Fitting a minibinder to a Pediococcus phage protein

The starting design is an 82-residue, mostly helical minibinder that rests its third helix against its target, an HK97 gp10 family phage protein from Pediococcus.

Target: MSNQRITLHGMKKLQKKLAKVAQKEEVKEIVKKRTAEMHSETQKLMLDLYKPKEEGGSSTGETRKSTVVVIEDDGLSGSVNIGTEYAPYLELGTRKMEARPALKPSYDKELPLFVSDLRKLVR

Starting binder: DDIFDEFKLALKKIAEDTDDKEILKRVKKIQKKIEKADKKIDKYTAKELFKAYLQIIIPMIEVMHMYEKQKGKPPPFFFFFN

The predicted pose of the binder on its target:
Amino acid sequence: MSNQRITLHGMKKLQKKLAKVAQKEEVKEIVKKRTAEMHSETQKLMLDLYKPKEEGGSSTGETRKSTVVVIEDDGLSGSVNIGTEYAPYLELGTRKMEARPALKPSYDKELPLFVSDLRKLVR
Amino acid sequence: DDIFDEFKLALKKIAEDTDDKEILKRVKKIQKKIEKADKKIDKYTAKELFKAYLQIIIPMIEVMHMYEKQKGKPPPFFFFFN
């Protein structure tokens, strides 16, 4: 089901030692914010790439509508999941269909911003 | 207990699987940061440990992203792209 996630991997091992560190909550807010931004950007790209029949395409909006934010690990992990079984073919293409990636470009855009937000916590 | 074990393993696997000089340079820098943090691990306050951990996680995220883009495959311990 889950095909792509943004996670702050490794923080789990520190939770016992860091139970009272206020900056842990700031990380959770960053994860929430950047996951929501990645979801929003993915939605925007899907609207441009997956045209409805009125514009010469075949989209019902099913893939876009199935795309959700998933937050896990007590707020320290976030992902954007696409819920249709055919999403990989739209993202990667087939022999008969050119790739129309929406999630990967959104992730590539948001990851540097996620890193920038984290850098602000250590400065 | 070594709180950096997963990072050490991932860095080793990345270094074994790429010939990219920039990725290898970044791996070496992270390994040195981990060594420094390990030497001070028992002296850190909780706040200092959190910041030290973030200072390792940030370049770790960057190098894992570079590695994934170059290889088209997941980092050793996580998938985060569909």

Every structure here is computed, and each gain, loss or tie is an estimate rather than a measurement.

Along that third helix, the binder's L49, F50 and Y53 cover the target's L14, L18 and their neighbours. Binder residues L54, I58 and I61 follow a hydrophobic stretch of the target from V122 back to L111, and the binder's E62 forms a salt bridge with target R119. A tail rich in proline and phenylalanine ends the chain. Each mutant is compared with the template, meaning the best design so far.

What does E62D/F81Y do, in the third helix and the tail?

Prediction: The mutant is a poorer predicted binder. It cannot be placed reliably on the target, so its contacts are unknown. The shorter acid may reach target R119 less easily, while F81 had no stable partner, but the swaps cannot be separated here.

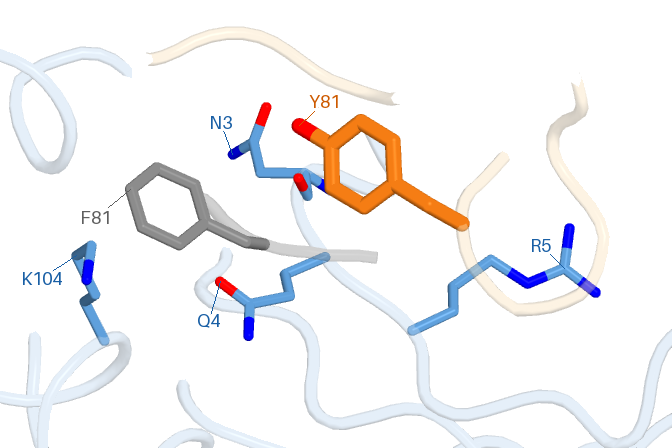
F81Y overlaid on the earlier pose near target N3, Q4, R5 and K104, with the old side chain gray, the new one orange and target residues blue. In every panel, a dashed line is a polar contact in that particular model; the description keeps to bonds found in a majority of the models.

How about F7I/P74E, in the first helix and the loop leading into the tail?

Prediction: Affinity is predicted to be higher, and this becomes the template. The binder shifts, with I7 meeting the target's hydrophobic L8 and M11 where F7 lay against G10. The new E74 sits near the like-charged target D108, but the binder's K69 gains a salt bridge to that residue. Either swap could be responsible.

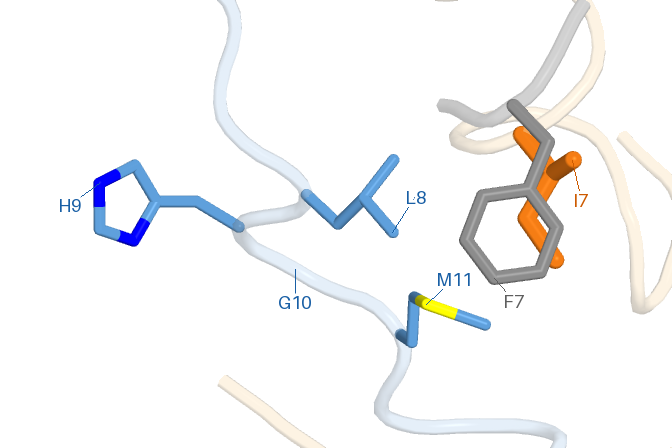
F7I beside target L8, H9, G10 and M11.

What happens with E6S in the first helix?

Prediction: A predicted gain, and the swap is kept. Glutamate leaned on the target's H9 and M11, whereas serine contacts L8 and H9 and hydrogen-bonds to the H9 backbone. A small side chain probably fits more easily against this target loop.

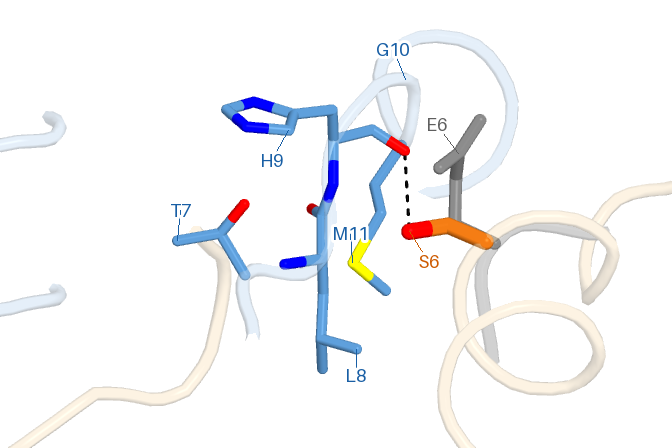
E6S with the target loop from T7 to M11.

Where does S6G/K69E/F77Y/F78K lead, spanning two helices and the tail?

Prediction: This is a better predicted binder and the new template. G6 gives up serine's hydrogen bond. E69 pairs with target K104, though it lies near D108. Y77 settles against target L103, K104 and Y107 and makes a backbone bond to V80, while the binder's E74 gains a salt bridge with target R100.

F78 had filled a pocket lined by target M38, Y107, L111 and F114, but K78 rests on target S79 instead. The backbone bond to target L76 also passes from the binder's F80 to F81, suggesting that the tail has slid by one residue. No single swap can take the credit.

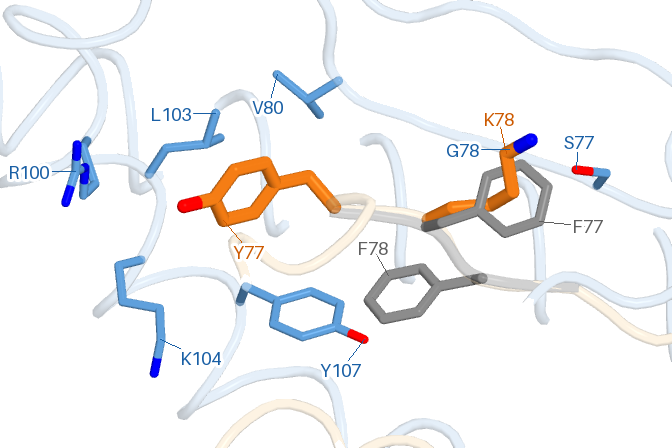
F78K and F77Y among target S77, G78, V80, R100, L103, K104 and Y107.

And K13E/Q55M/K78F/F81A, again across two helices and the tail?

Prediction: Predicted affinity is far lower. F78 returns to the pocket, but A81 loses phenylalanine's hold on target L18, V27 and L76. E13 lets go of target I6, while M55 still meets V122. The tail may have slipped back to its old alignment, although other losses could contribute.

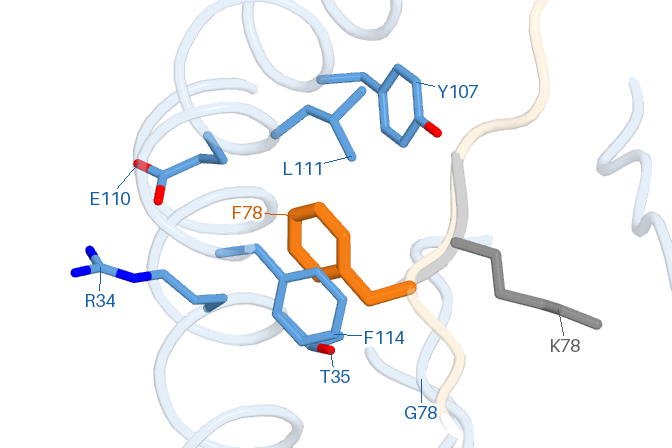
K78F with target R34, T35, G78, Y107, E110, L111 and F114.

What does E62D do alone?

Prediction: It brings a large predicted loss. Aspartate keeps the salt bridge to target R119 but no longer touches V115, and the binder's H65 and E74 lose packing with target Y107 and R100. Charge alone seems insufficient: glutamate's extra carbon probably lets it cover the valine while reaching the arginine.

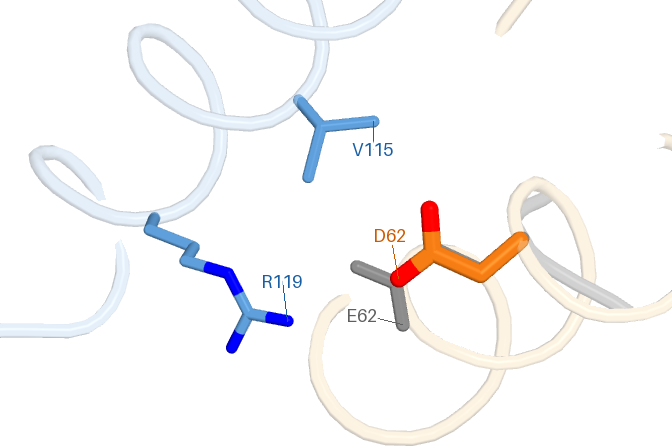
E62D next to target V115 and R119.

How does K51Q fare in the third helix?

Prediction: The mutant is a better predicted binder and takes over as template. Lysine only grazed the end of the target chain. Glutamine lies against target V122 and R123 and hydrogen-bonds to the backbone of L121 and R123. Its neutral amide plausibly suits this spot beside an arginine, outweighing a few packing contacts lost elsewhere.

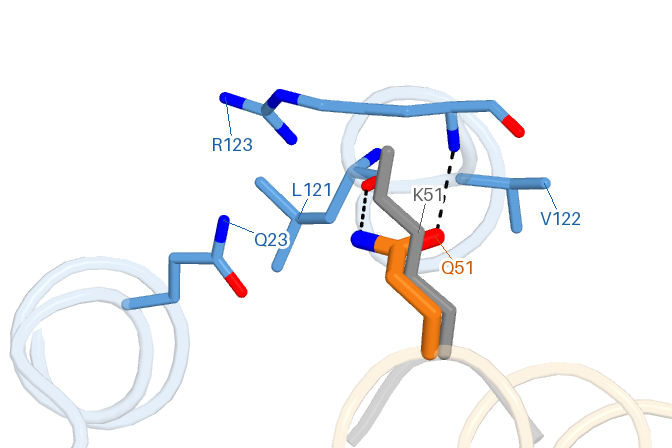
K51Q near target Q23, L121, V122 and R123.

What comes of D1N/I7F/K13E/Q51S, at the binder's start and in two helices?

Prediction: Predicted affinity drops. S51 appears too short for glutamine's hydrogen bonds, and F7 trades target L8 and M11 for I6. E13 moves from target I6 to M1, while N1 stays peripheral. Positions 7 and 51 are both reasonable suspects.

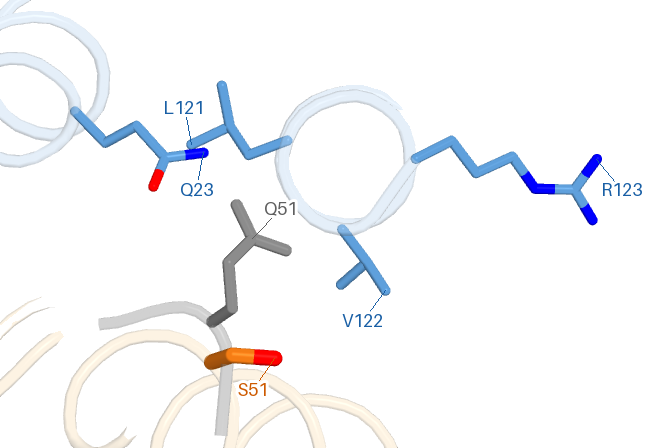
Q51S near target Q23, L121, V122 and R123.

What about A10R/F81Q, in the first helix and the tail?

Prediction: This is a far poorer predicted binder. The pose moves, and both new residues merely brush target H9. Q81 lacks phenylalanine's contacts with target V27 and L76, and the binder's E74 and Y77 lose their bonds to target R100 and V80. Removing the ring may loosen the whole tail, though the bulky arginine could also be responsible.

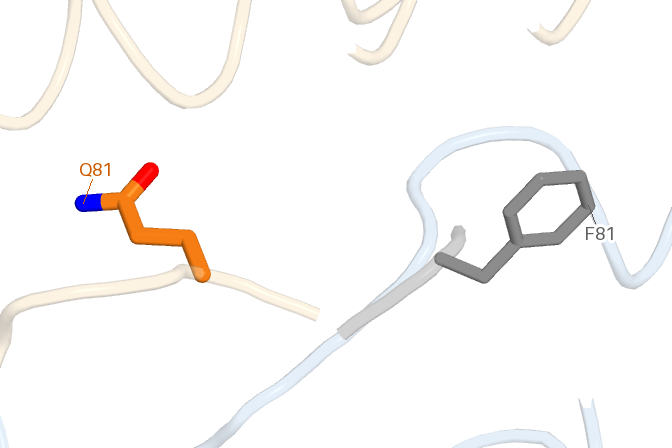
F81Q with the old binder overlaid on the new pose, and no target residue near enough to draw.

How does Q51K/E74N, in the third helix and the following loop, compare?

Prediction: The predicted loss is large. K51 undoes the hydrogen bonds at the target's end. The uncharged N74 loses both the salt bridge to target R100 and the backbone bond to R5, and the binder's Y77 unpairs from target V80. Weakening two distant anchors together probably explains the size of the drop.

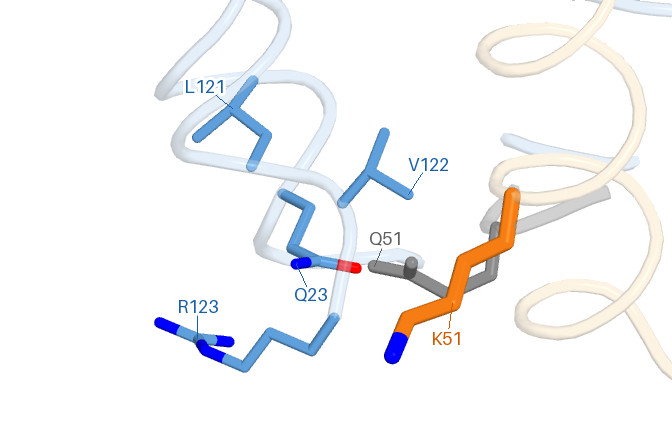
Q51K alongside target Q23, L121, V122 and R123.

What is the effect of H65Q/F80L, in the third helix and the tail strand?

Prediction: Affinity is predicted to be lower. Q65 still meets target L111, as histidine did. L80 keeps target S77 but loses L8, which hints that the larger ring matters. New packing elsewhere, including binder M60 on that same L8, makes the explanation uncertain.

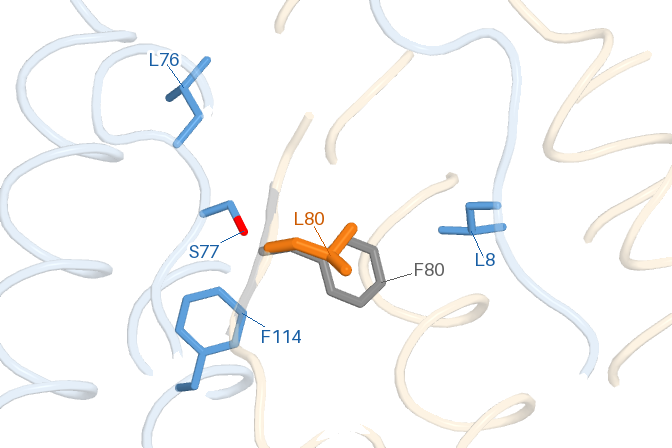
F80L among target L8, L76, S77 and F114.

Does Q55M alone change anything in the third helix?

Prediction: Predicted affinity is about the same, so the template stands. Methionine makes fuller contact with target V122 than glutamine did, but extra hydrophobic contact here apparently adds little.

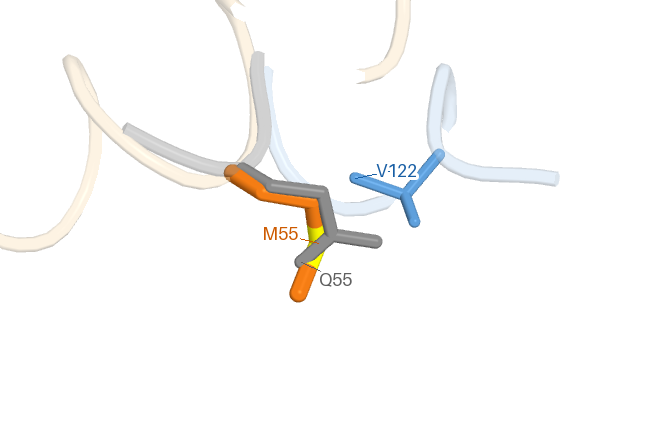
Q55M beside target V122.

What follows from G6Y/I58W/Y77F/K78S, across two helices and the tail?

Prediction: The mutant is a much poorer predicted binder, with no dependable placement. Large rings at 6 and 58 may crowd the target's H9 loop and its L118 and R119. The tail also loses a hydroxyl at 77 and a long side chain at 78, so the cause stays open.

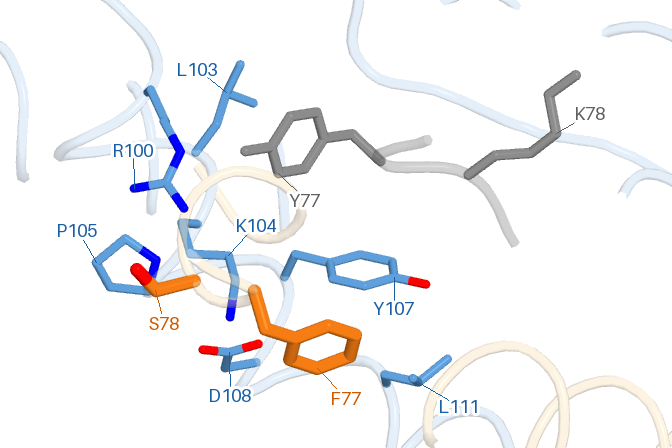
Y77F and K78S overlaid on the earlier pose, near target R100, L103, K104, Y107 and L111.

And I58V/E69A/E74K/P76V, in the third helix and the loop beyond it?

Prediction: A large predicted loss, with the pose unresolved. The swaps remove the acids that paired with target K104 and R100, shrink the side chain against L118, and replace the proline beside R5. A lysine facing R100 would probably be repelled, but its share of the loss is unknown.

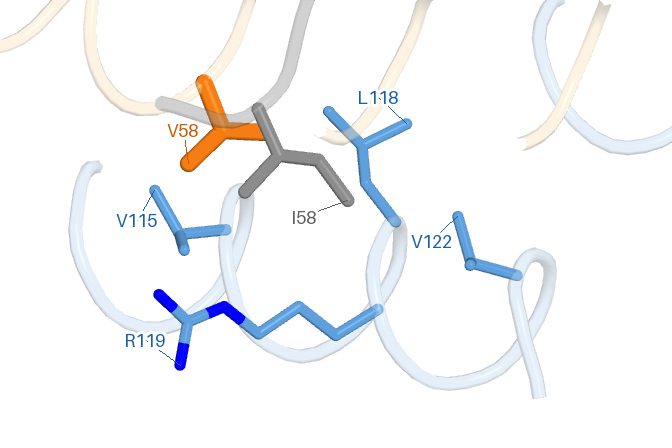
I58V with target V115, L118, R119 and V122.

How does M60V do in the third helix?

Prediction: It is a predicted tie, and the swap is not kept. Methionine only skimmed target L8 and valine has no lasting contact, so this position seems to contribute little.

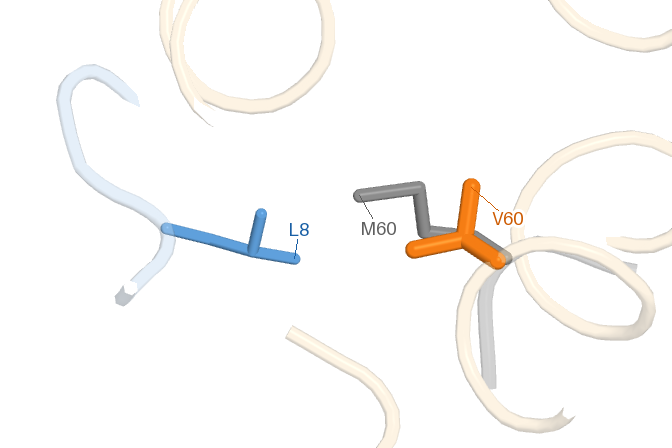
M60V near target L8.

What does K78Y do in the tail strand?

Prediction: Predicted affinity falls. Tyrosine keeps the contact with target S79 and adds a backbone bond to Y107, but the binder's E74 loses its salt bridge with target R100. An aromatic residue here may pull the neighbouring loop out of position.

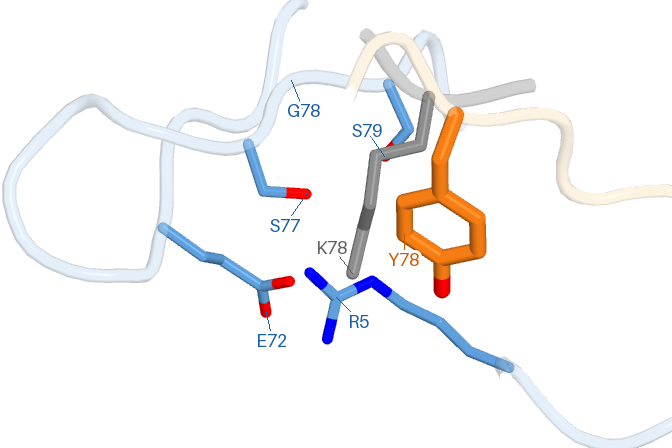
K78Y among target R5, E72, S77, G78 and S79.

What about P75S, in the loop before that strand?

Prediction: The result is a poorer predicted binder. Proline touched target K104 and Y107, while serine keeps only Y107. The binder's E74 and Y77 also lose their bonds to target R100 and V80, suggesting that proline's rigidity holds its neighbours in place.

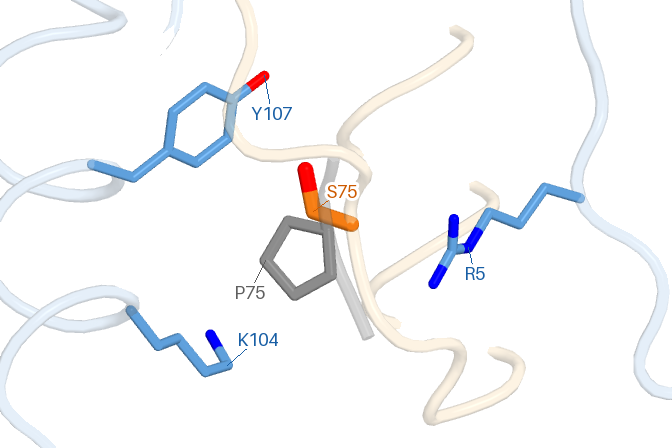
P75S with target R5, K104 and Y107.

The best design overall is the template that emerged from K51Q. It carries E6G/F7I/K51Q/K69E/P74E/F77Y/F78K, has a confidently modelled interface, and is a far better predicted binder than the start.

Final binder: DDIFDGIKLALKKIAEDTDDKEILKRVKKIQKKIEKADKKIDKYTAKELFQAYLQIIIPMIEVMHMYEEQKGKEPPYKFFFN

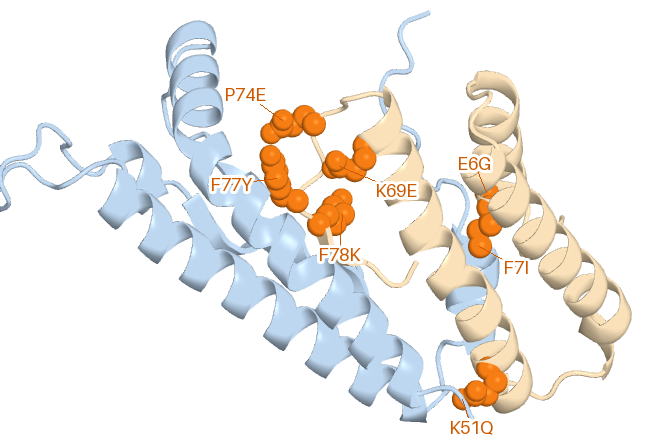
The final complex, with the target pale blue, the binder pale orange and side chains that differ from the start as orange spheres.

The predictions favor a binder that covers the target's hydrophobic helix faces with L49, F50, Y53, L54 and I58. They favor polar anchors with enough reach: glutamine at 51 for the target's terminal backbone, and glutamate at 62 for target V115 and R119. In the first helix, they lean toward a small residue at 6 and isoleucine at 7.

In the loop and tail, the favored design pairs E69 and E74 with target K104 and R100, keeps P75, and sets Y77 against target L103 and Y107. With lysine at 78, the binder's F79 fills the pocket around target M38, Y107, L111 and F114, while F80 and F81 continue along the target's strand.

The clearest things to avoid are aspartate at 62, lysine at 51, tyrosine at 78 and serine at 75. Losing the acid at 74 or the rings at 80 and 81 also looks unfavorable, though those changes came only in combinations. Methionine at 55 and valine at 60 make little predicted difference.